# Mutational analysis of a nanobody against a helix-turn-helix regulator

The target was a helix-turn-helix transcriptional regulator from Enterobacteriaceae.

Target sequence: MILDAQVNNDELLDRICQVYGFTQKIQLARHFNIAASSLQNRYTRGTVSYDFAVQCALETGASLLWLLTGQGSQYDSKPSPT

Starting nanobody, numbered sequentially rather than by an antibody scheme: QWQLVESGGGLVQAGGSLRLSCTASGFSIGDYYVGWYRQTAGNEREWVAFIDTGGNTRYADSVKGRFTISRDNAKNTVYLQMNSLKPEDTAVYYCAAARIYEDGGRLYVGLYWGQGTPVTVSS

Folding the sequences together gives this model.
Amino acid sequence: MILDAQVNNDELLDRICQVYGFTQKIQLARHFNIAASSLQNRYTRGTVSYDFAVQCALETGASLLWLLTGQGSQYDSKPSPT
Amino acid sequence: QWQLVESGGGLVQAGGSLRLSCTASGFSIGDYYVGWYRQTAGNEREWVAFIDTGGNTRYADSVKGRFTISRDNAKNTVYLQMNSLKPEDTAVYYCAAARIYEDGGRLYVGLYWGQGTPVTVSS
């Protein structure tokens, strides 16, 4: 899949928190086993946390498209085999 | 064309070991983040282990010290070595590979799942 959209890292991290059920940023840092300062740097830099997005999608089945852009289903859509 | 295939599942007694394989066809698994998952009947898929493209690994608490994820890019394969198996490890095991790559202002996104390999641990 190829996307031409610019990814907002703050929104990406917020959607990752939504998927894991985290209400505080420290929970995110603990989950990814990084220091709180390292997490703060991700919020203050322009570099997108693609590593977190990939791990979240792999761990939970969340849609990478939804994590990256907020568009489409979060992932758990009902199958429709008819 | 592009697929992941798990193998190495089977029946083993508690305390035993198995090595699962996740082999890619049509793409280089070395460019991908790879996870192992398991699912028991009537439950959601549970993450087990993760390896990134640099070889850094992470494990669910329930398998730490017993399971080891590794990669052999020459064989286009990622392994899950499962030691000290318990009856609660009984599940269908899946691998998945994902990649996100930014180039030229475009974002390339891939995610592939295997079909699963069953593991039964008897007491």
């Amino acid at each position: 899949m190829i996307l031409d959209a610019q990814v907002n890292n703050d929104e990406l991290l917020d959607r990752i928190c939504q998927v894991y059920g985290f209400t505080q940023k420290i929970q995110l840092a603990r989950h990814f086993n990084i220091a709180a300062s390292s997490l703060q740097n991700r919020y203050t830099r322009g570099t997108v946390s693609y590593d977190f997005a990939v791990q979240c999608a792999l761990e939970t089945g969340a849609s990478l498209l939804w994590l990256l852009t907020g568009q489409g289903s979060q992932y758990d859509s009902k199958p429709s085999p008819t | 064309q592009w697929q992941l295939v798990e193998s190495g599942g089977g029946l083993v007694q508690a305390g035993g070991s198995l090595r699962l394989s996740c082999t890619a066809s049509g793409f280089s698994i070395g460019d991908y983040y790879v996870g192992w998952y398991r699912q028991t009947a009537g439950n959601e898929r549970e993450w087990v282990a993760f390896i990134d493209t640099g070889g850094n690994t992470r494990y669910a608490d329930s398998v730490k010290g017993r399971f080891t994820i590794s990669r052999d890019n020459a064989k286009n394969t990622v392994y899950l070595q499962m030691n000290s198996l318990k009856p609660e490890d009984t599940a269908v095991y899946y691998c998945a590979a994902a990649r996100i790559y930014e180039d030229g202002g475009r974002l390339y996104v891939g995610l592939y799942w295997g079909q699963g390999t069953p593991v039964t641990v008897s007491s």

All structures and binding effects described here were computed, not measured.

Trial 1. The binder first received arginine 58 to serine, valine 109 to glycine and leucine 111 to asparagine. Relative to the starting template, predicted affinity was lowered. Arg58 in CDR2 had hydrogen-bonded to the backbone of target Phe32, while Val109 in CDR3 had paired backbones with target Met1 and rested on Leu64. Leu111 had made only marginal contact. The variant could not be placed reliably, so its new contacts were unknown.

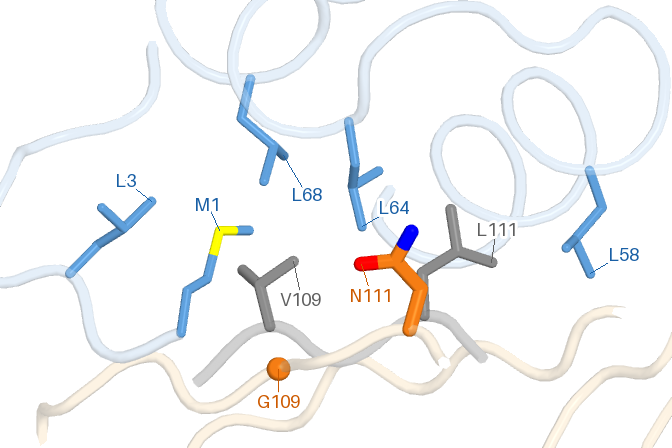
Valine 109 to glycine and leucine 111 to asparagine (old side chains gray, new orange) near target Met1, Leu58 and Leu64 (blue). These views use one predicted model apiece and draw its polar contacts as dashes; the discussion ignores those that don't recur across predictions.

Trial 2. Isoleucine 100 to valine, valine 109 to isoleucine and leucine 111 to lysine were examined together. Predicted binding was enhanced, and the variant became the template. Val100 kept the contacts with target Tyr50, Val54 and Leu68 and added Leu64. The longer Ile109 retained its backbone bond and also reached target Leu68, while Lys111 formed a salt bridge with target Asp76. Better hydrophobic fit and the new charge pair may both have contributed.

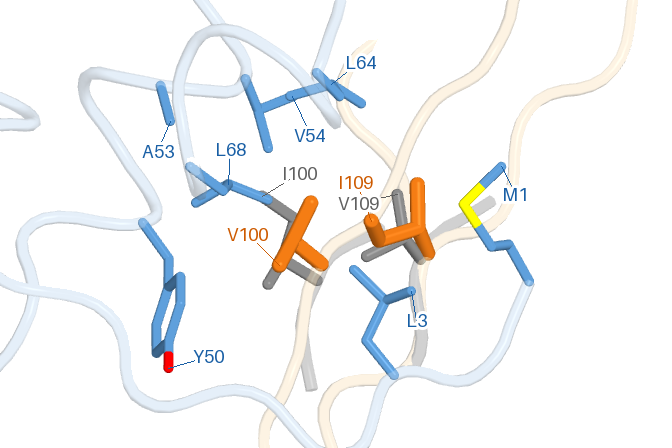
Isoleucine 100 to valine and valine 109 to isoleucine, with target Met1, Tyr50, Val54, Leu64 and Leu68.

Trial 3. When asparagine 56 to threonine, arginine 58 to tryptophan and isoleucine 109 to valine were introduced, the modelled complex was weaker. In the template, Arg58 formed a salt bridge with target Glu59, which tryptophan exchanged for contact with Phe32 and Gln55. Val109 fell short of target Leu68, and position 56 made no persistent contact with either side chain. Either loss could have mattered.

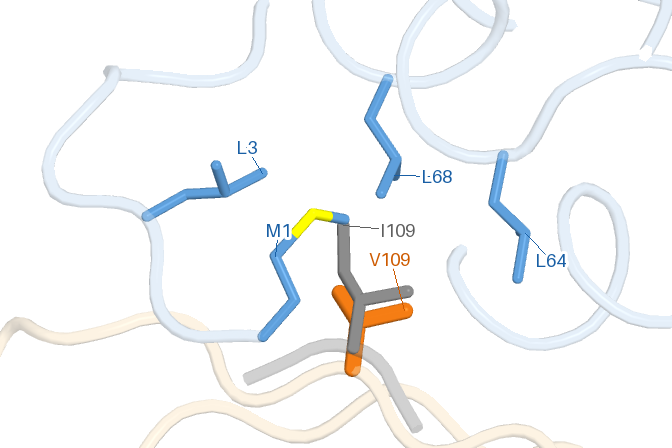
Isoleucine 109 to valine, with target Met1, Leu3, Leu64 and Leu68.

Trial 4. The predicted effect of arginine 58 to valine, arginine 106 to isoleucine and isoleucine 109 to proline was detrimental. The nanobody adopted a different pose, with Val58 against target Tyr50 and Leu64, and positions 106 and 109 detached from the target's N-terminal strand. Proline lacks an amide hydrogen and suits strand pairing poorly, which may have encouraged the rearrangement.

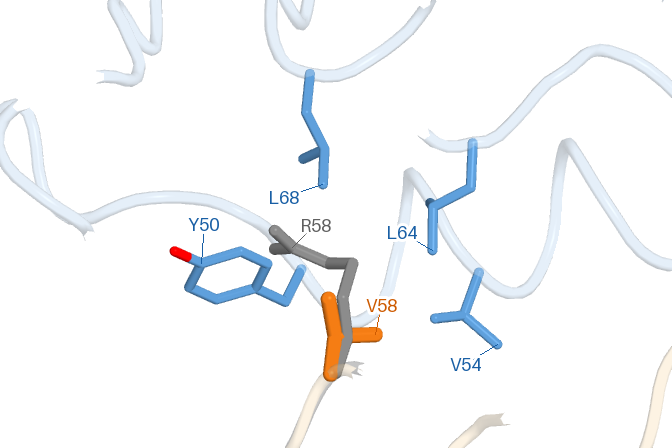
Arginine 58 to valine, with the old binder overlaid on the new pose, near target Tyr50, Val54, Leu64 and Leu68.

Trial 5. With arginine 58 to histidine, alanine 98 to phenylalanine and glutamate 102 to tryptophan, predicted affinity fell sharply. No dependable pose emerged. Ala98 had lain against target Leu58, where a phenyl ring may not have fitted. The mutations also removed the side chains that had bonded to target Glu59 and Tyr50.

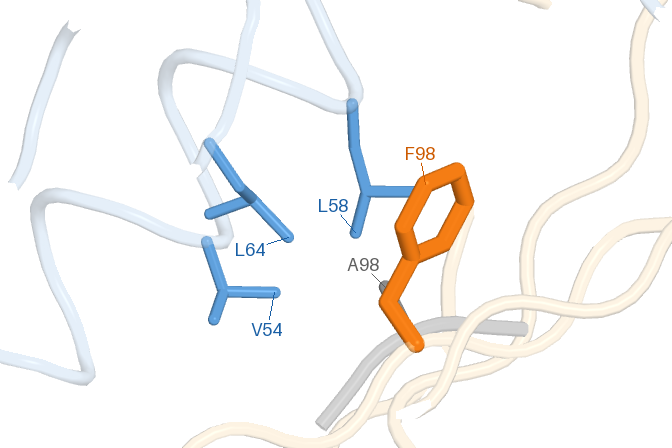
Alanine 98 to phenylalanine, with target Val54, Leu58 and Leu64.

Trial 6. This variant carried phenylalanine 50 to tyrosine, tyrosine 108 to glutamine and lysine 111 to glutamate. Predicted affinity was neither clearly raised nor lowered, and the template was retained. The binder's new Tyr50 hydrogen-bonded to target Gln55 and Glu59, and Gln108 preserved the contact with target Ile2. Glu111 paired with target Lys78 instead of Asp76, suggesting that this region could accommodate either charge. Ala98 lost contact with target Leu58, possibly offsetting the added bonds.

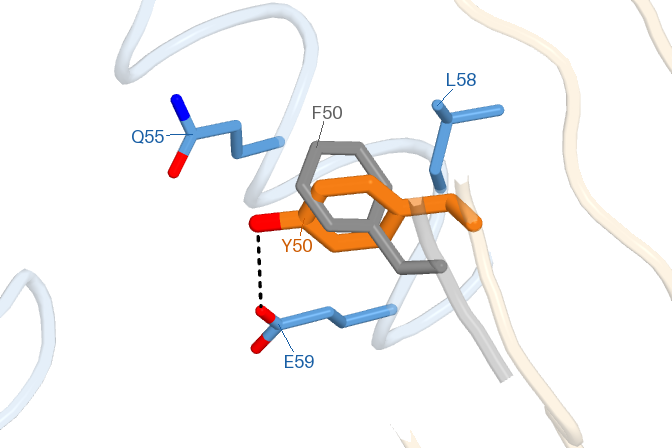
Phenylalanine 50 to tyrosine, with target Gln55, Leu58 and Glu59.

Trial 7. Here phenylalanine 50 to valine, arginine 106 to asparagine and isoleucine 109 to aspartate were examined. Computed binding was diminished. Val50 still met target Leu58, but Asn106 only grazed target Ile2, and Asp109 lost the backbone bond to target Met1 and most of its packing. The bond from Glu102 to target Tyr50 also disappeared. A carboxylate, which is costly to strip of water, probably suited the leucine-rich surface poorly.

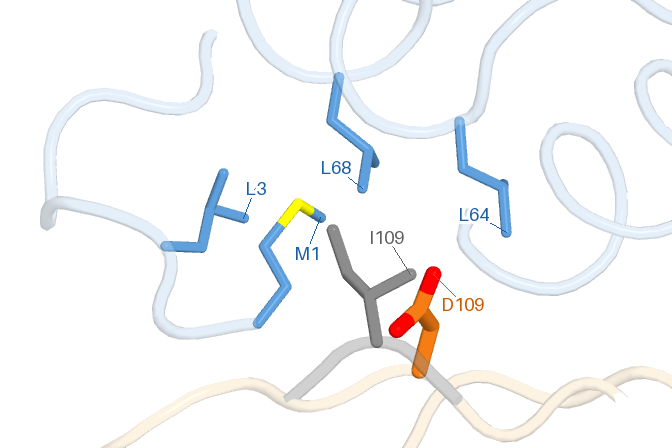
Isoleucine 109 to aspartate, with target Met1, Leu3, Leu64 and Leu68.

Trial 8. When alanine 96 to tryptophan, valine 100 to leucine and isoleucine 109 to tyrosine were introduced, the modelled complex was about as tight as before. The pose shifted, and Trp96 covered target Val54, Ala57, Leu58 and Leu64, where alanine had made little contact. Leu100 kept target Tyr50 and Leu64, and Tyr109 kept its backbone bond, but neither reached target Leu68. Arg45 gained hydrogen bonds to the target backbone, whereas Tyr37 and Arg58 lost their polar contacts. Gains and losses apparently balanced, and the template was kept.

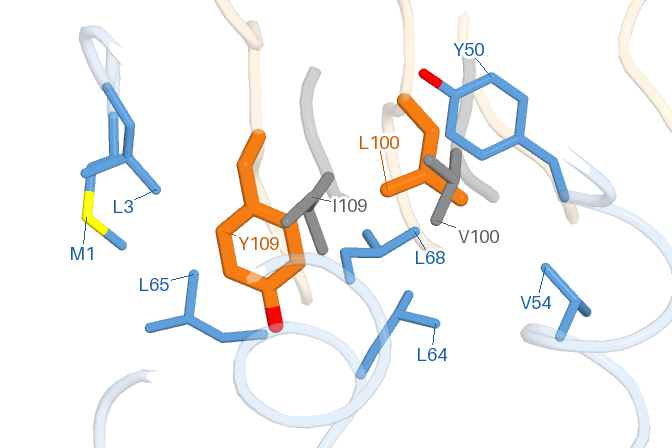
Isoleucine 109 to tyrosine and valine 100 to leucine, with target Met1, Tyr50, Leu64, Leu65 and Leu68.

Trial 9. The predicted effect of tyrosine 33 to asparagine, arginine 99 to tyrosine and valine 100 to tyrosine was strongly detrimental. Tyr33 in CDR1 had rested on target Asp51 and Val54, while Arg99 had only brushed the latter. Losing that ring or crowding the site around Val100 could have been responsible, but the pose was too uncertain to tell.

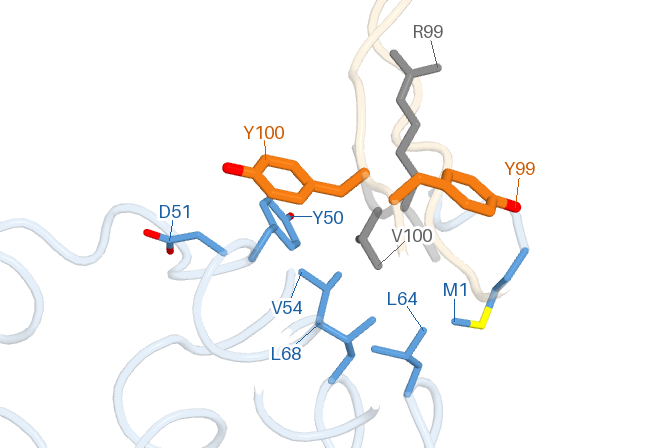
Valine 100 to tyrosine and arginine 99 to tyrosine, with target Tyr50, Asp51, Val54, Leu64 and Leu68.

Trial 10. For alanine 98 to leucine, valine 100 to phenylalanine and tyrosine 108 to tryptophan, predicted affinity went down steeply. All three enlarged side chains that already touched the target, at Leu58, the patch around Val54, and Ile2, respectively. Overpacking was a plausible cause, although no reliable structure was obtained.

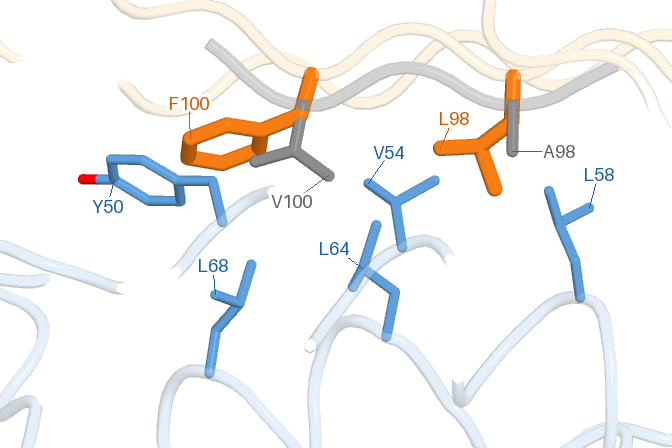
Valine 100 to phenylalanine and alanine 98 to leucine, with target Tyr50, Val54, Leu58, Leu64 and Leu68.

Trial 11. This variant combined arginine 58 to tyrosine, arginine 106 to asparagine and lysine 111 to tyrosine. Relative to the template, predicted affinity was greatly lowered. Tyr58 scarcely reached target Gln55, Tyr111 made a hydrogen bond to target Asp76, and Asn106 stayed against target Ile2. Losing the salt bridges to both Glu59 and Asp76 of the target was a likely explanation.

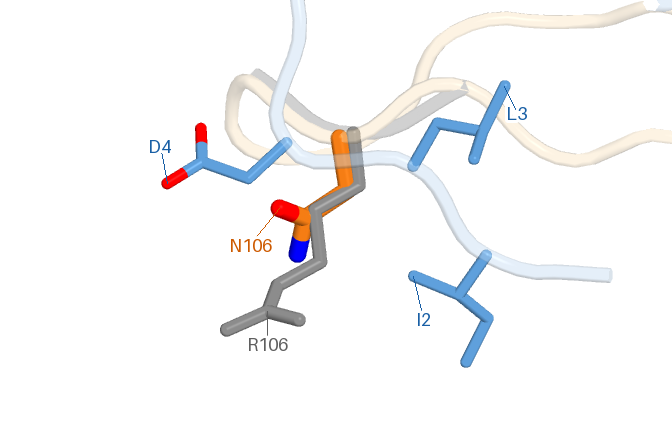
Arginine 106 to asparagine, with target Ile2, Leu3 and Asp4.

Trial 12. Here glycine 110 to glutamate was examined alone. Predicted binding was greatly enhanced, and the variant became the template. Neither residue made a persistent target contact, so the contacts did not explain the gain. Replacing a flexible glycine may have steadied CDR3 between Ile109 and Lys111, which both engaged the target.

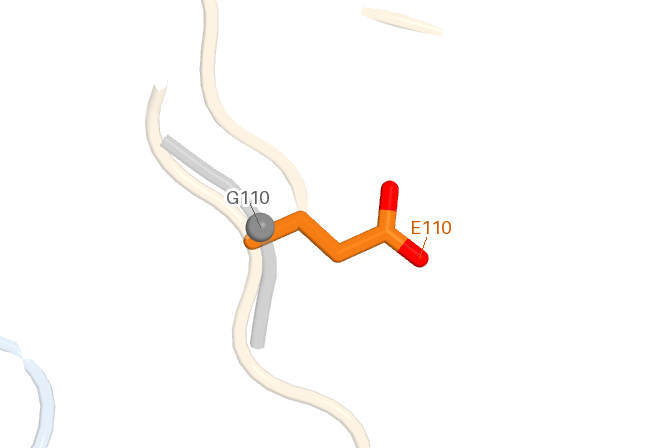
Glycine 110 to glutamate, with no target residue close enough to be drawn.

Trial 13. When tyrosine 33 to phenylalanine, glycine 35 to lysine and tyrosine 108 to phenylalanine were introduced, the modelled complex was much weaker. Both phenylalanines preserved the tyrosines' contacts. Lys35 pressed against target Leu58, which lost its contacts with binder Tyr37 and Phe50, including the hydrogen bond from Tyr37. The long, charged side chain appeared to intrude on space that glycine had left open, although it was not tested alone.

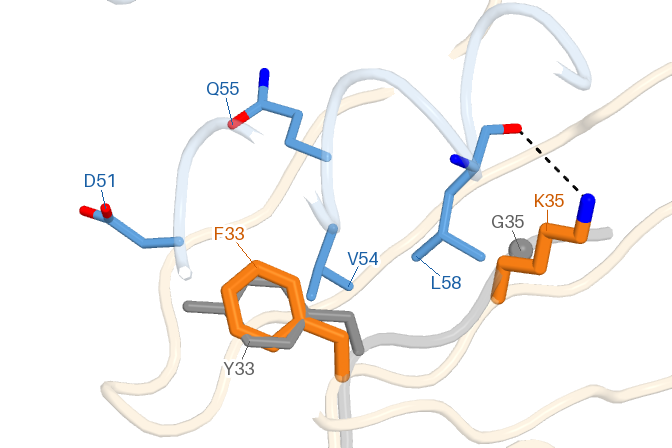
Tyrosine 33 to phenylalanine and glycine 35 to lysine, with target Asp51, Val54, Gln55 and Leu58.

Trial 14. The effect of valine 34 to aspartate on predicted binding was detrimental. Val34 had hardly touched target Leu58, and Asp34 made no lasting contact. Elsewhere some packing was gained, but Arg58 lost its salt bridge and Ala98 parted from target Leu58. This position usually faces a nanobody's core, so a charge there may have disturbed the binding surface indirectly.

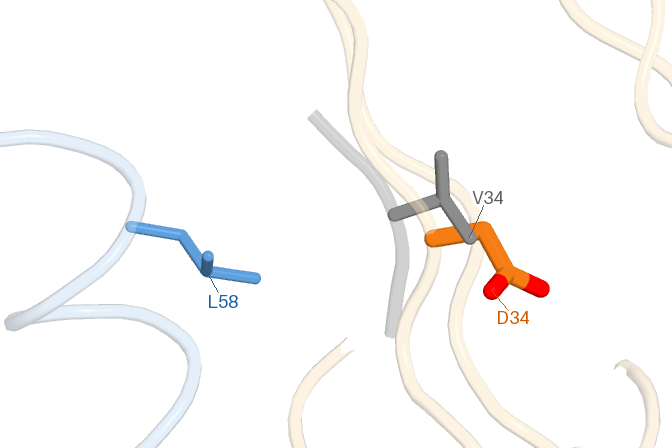
Valine 34 to aspartate, with target Leu58.

Trial 15. Predicted affinity for the tyrosine 33 to leucine variant stayed about the same, and the mutation was not carried forward. Leucine maintained the contacts with target Asp51 and Val54 and added Gln55. The position thus seemed to need neither an aromatic ring nor a hydroxyl.

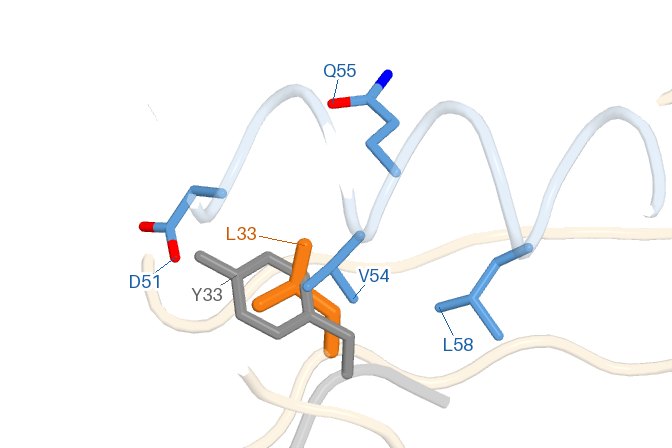
Tyrosine 33 to leucine, with target Asp51, Val54, Gln55 and Leu58.

Trial 16. Arginine 58 to tryptophan was considered alone. Relative to the template, predicted affinity was lowered. Tryptophan bonded to the backbone of target His31 and lay against Phe32 and Gln55, but gave up the salt bridge with Glu59. Binder Trp113 also lost contact with target Pro79. The charge pair appeared more valuable than the added aromatic surface.

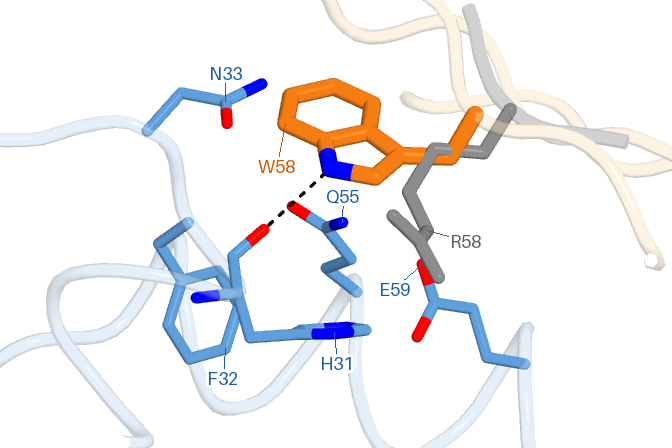
Arginine 58 to tryptophan, with target His31, Phe32, Gln55 and Glu59.

Trial 17. Here glutamate 102 to isoleucine was examined. Computed binding was diminished. Isoleucine still touched target Tyr50 but could not hydrogen-bond to it. That loss probably outweighed a new salt bridge between binder Glu44 and target Lys78.

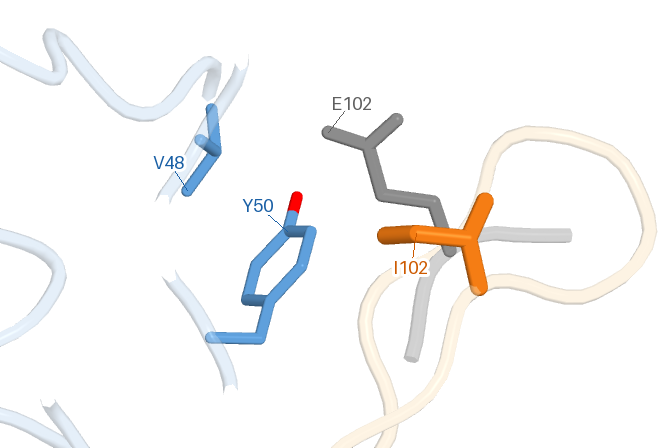
Glutamate 102 to isoleucine, with target Val48 and Tyr50.

The best design was that of trial 12, carrying isoleucine 100 to valine, valine 109 to isoleucine, glycine 110 to glutamate and leucine 111 to lysine. Its predicted binding was far better than that of the starting nanobody, and its interface was modelled with moderate confidence.

Final sequence: QWQLVESGGGLVQAGGSLRLSCTASGFSIGDYYVGWYRQTAGNEREWVAFIDTGGNTRYADSVKGRFTISRDNAKNTVYLQMNSLKPEDTAVYYCAAARVYEDGGRLYIEKYWGQGTPVTVSS

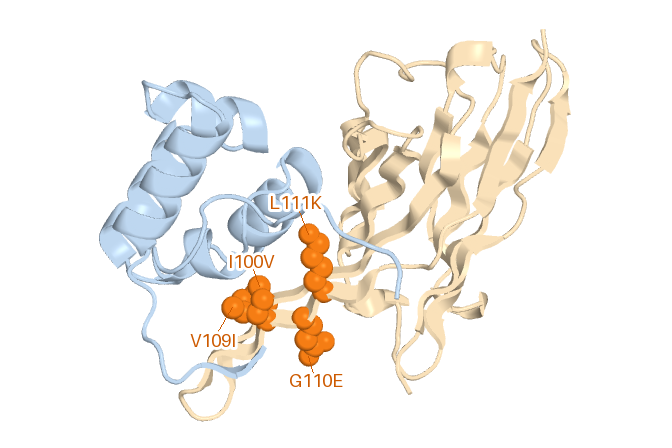
The final complex, with the target pale blue, the binder pale orange and side chains that differ from the start as orange spheres.

Overall, the predictions favored a CDR3 that paired with the target's N-terminal strand through the backbones of Leu107 and Ile109, and covered its hydrophobic helical surface with aliphatic side chains at 98, 100 and 109. Binder Tyr37 and Phe50 met target Leu58, with Gly35 apparently leaving room for it. Around this core, the predictions favored Arg58 opposite target Glu59, Glu102 bonded to target Tyr50, a charged residue at 111, and glutamate over glycine at 110. Tyrosine and leucine served similarly at 33.

The predictions disfavored aspartate at 34, tryptophan at 58 and isoleucine at 102, each tested alone. Evidence from combined mutations, which was less direct, also argued against larger residues at 98, aromatic rings at 100, lysine at 35, and glycine, proline or aspartate at 109.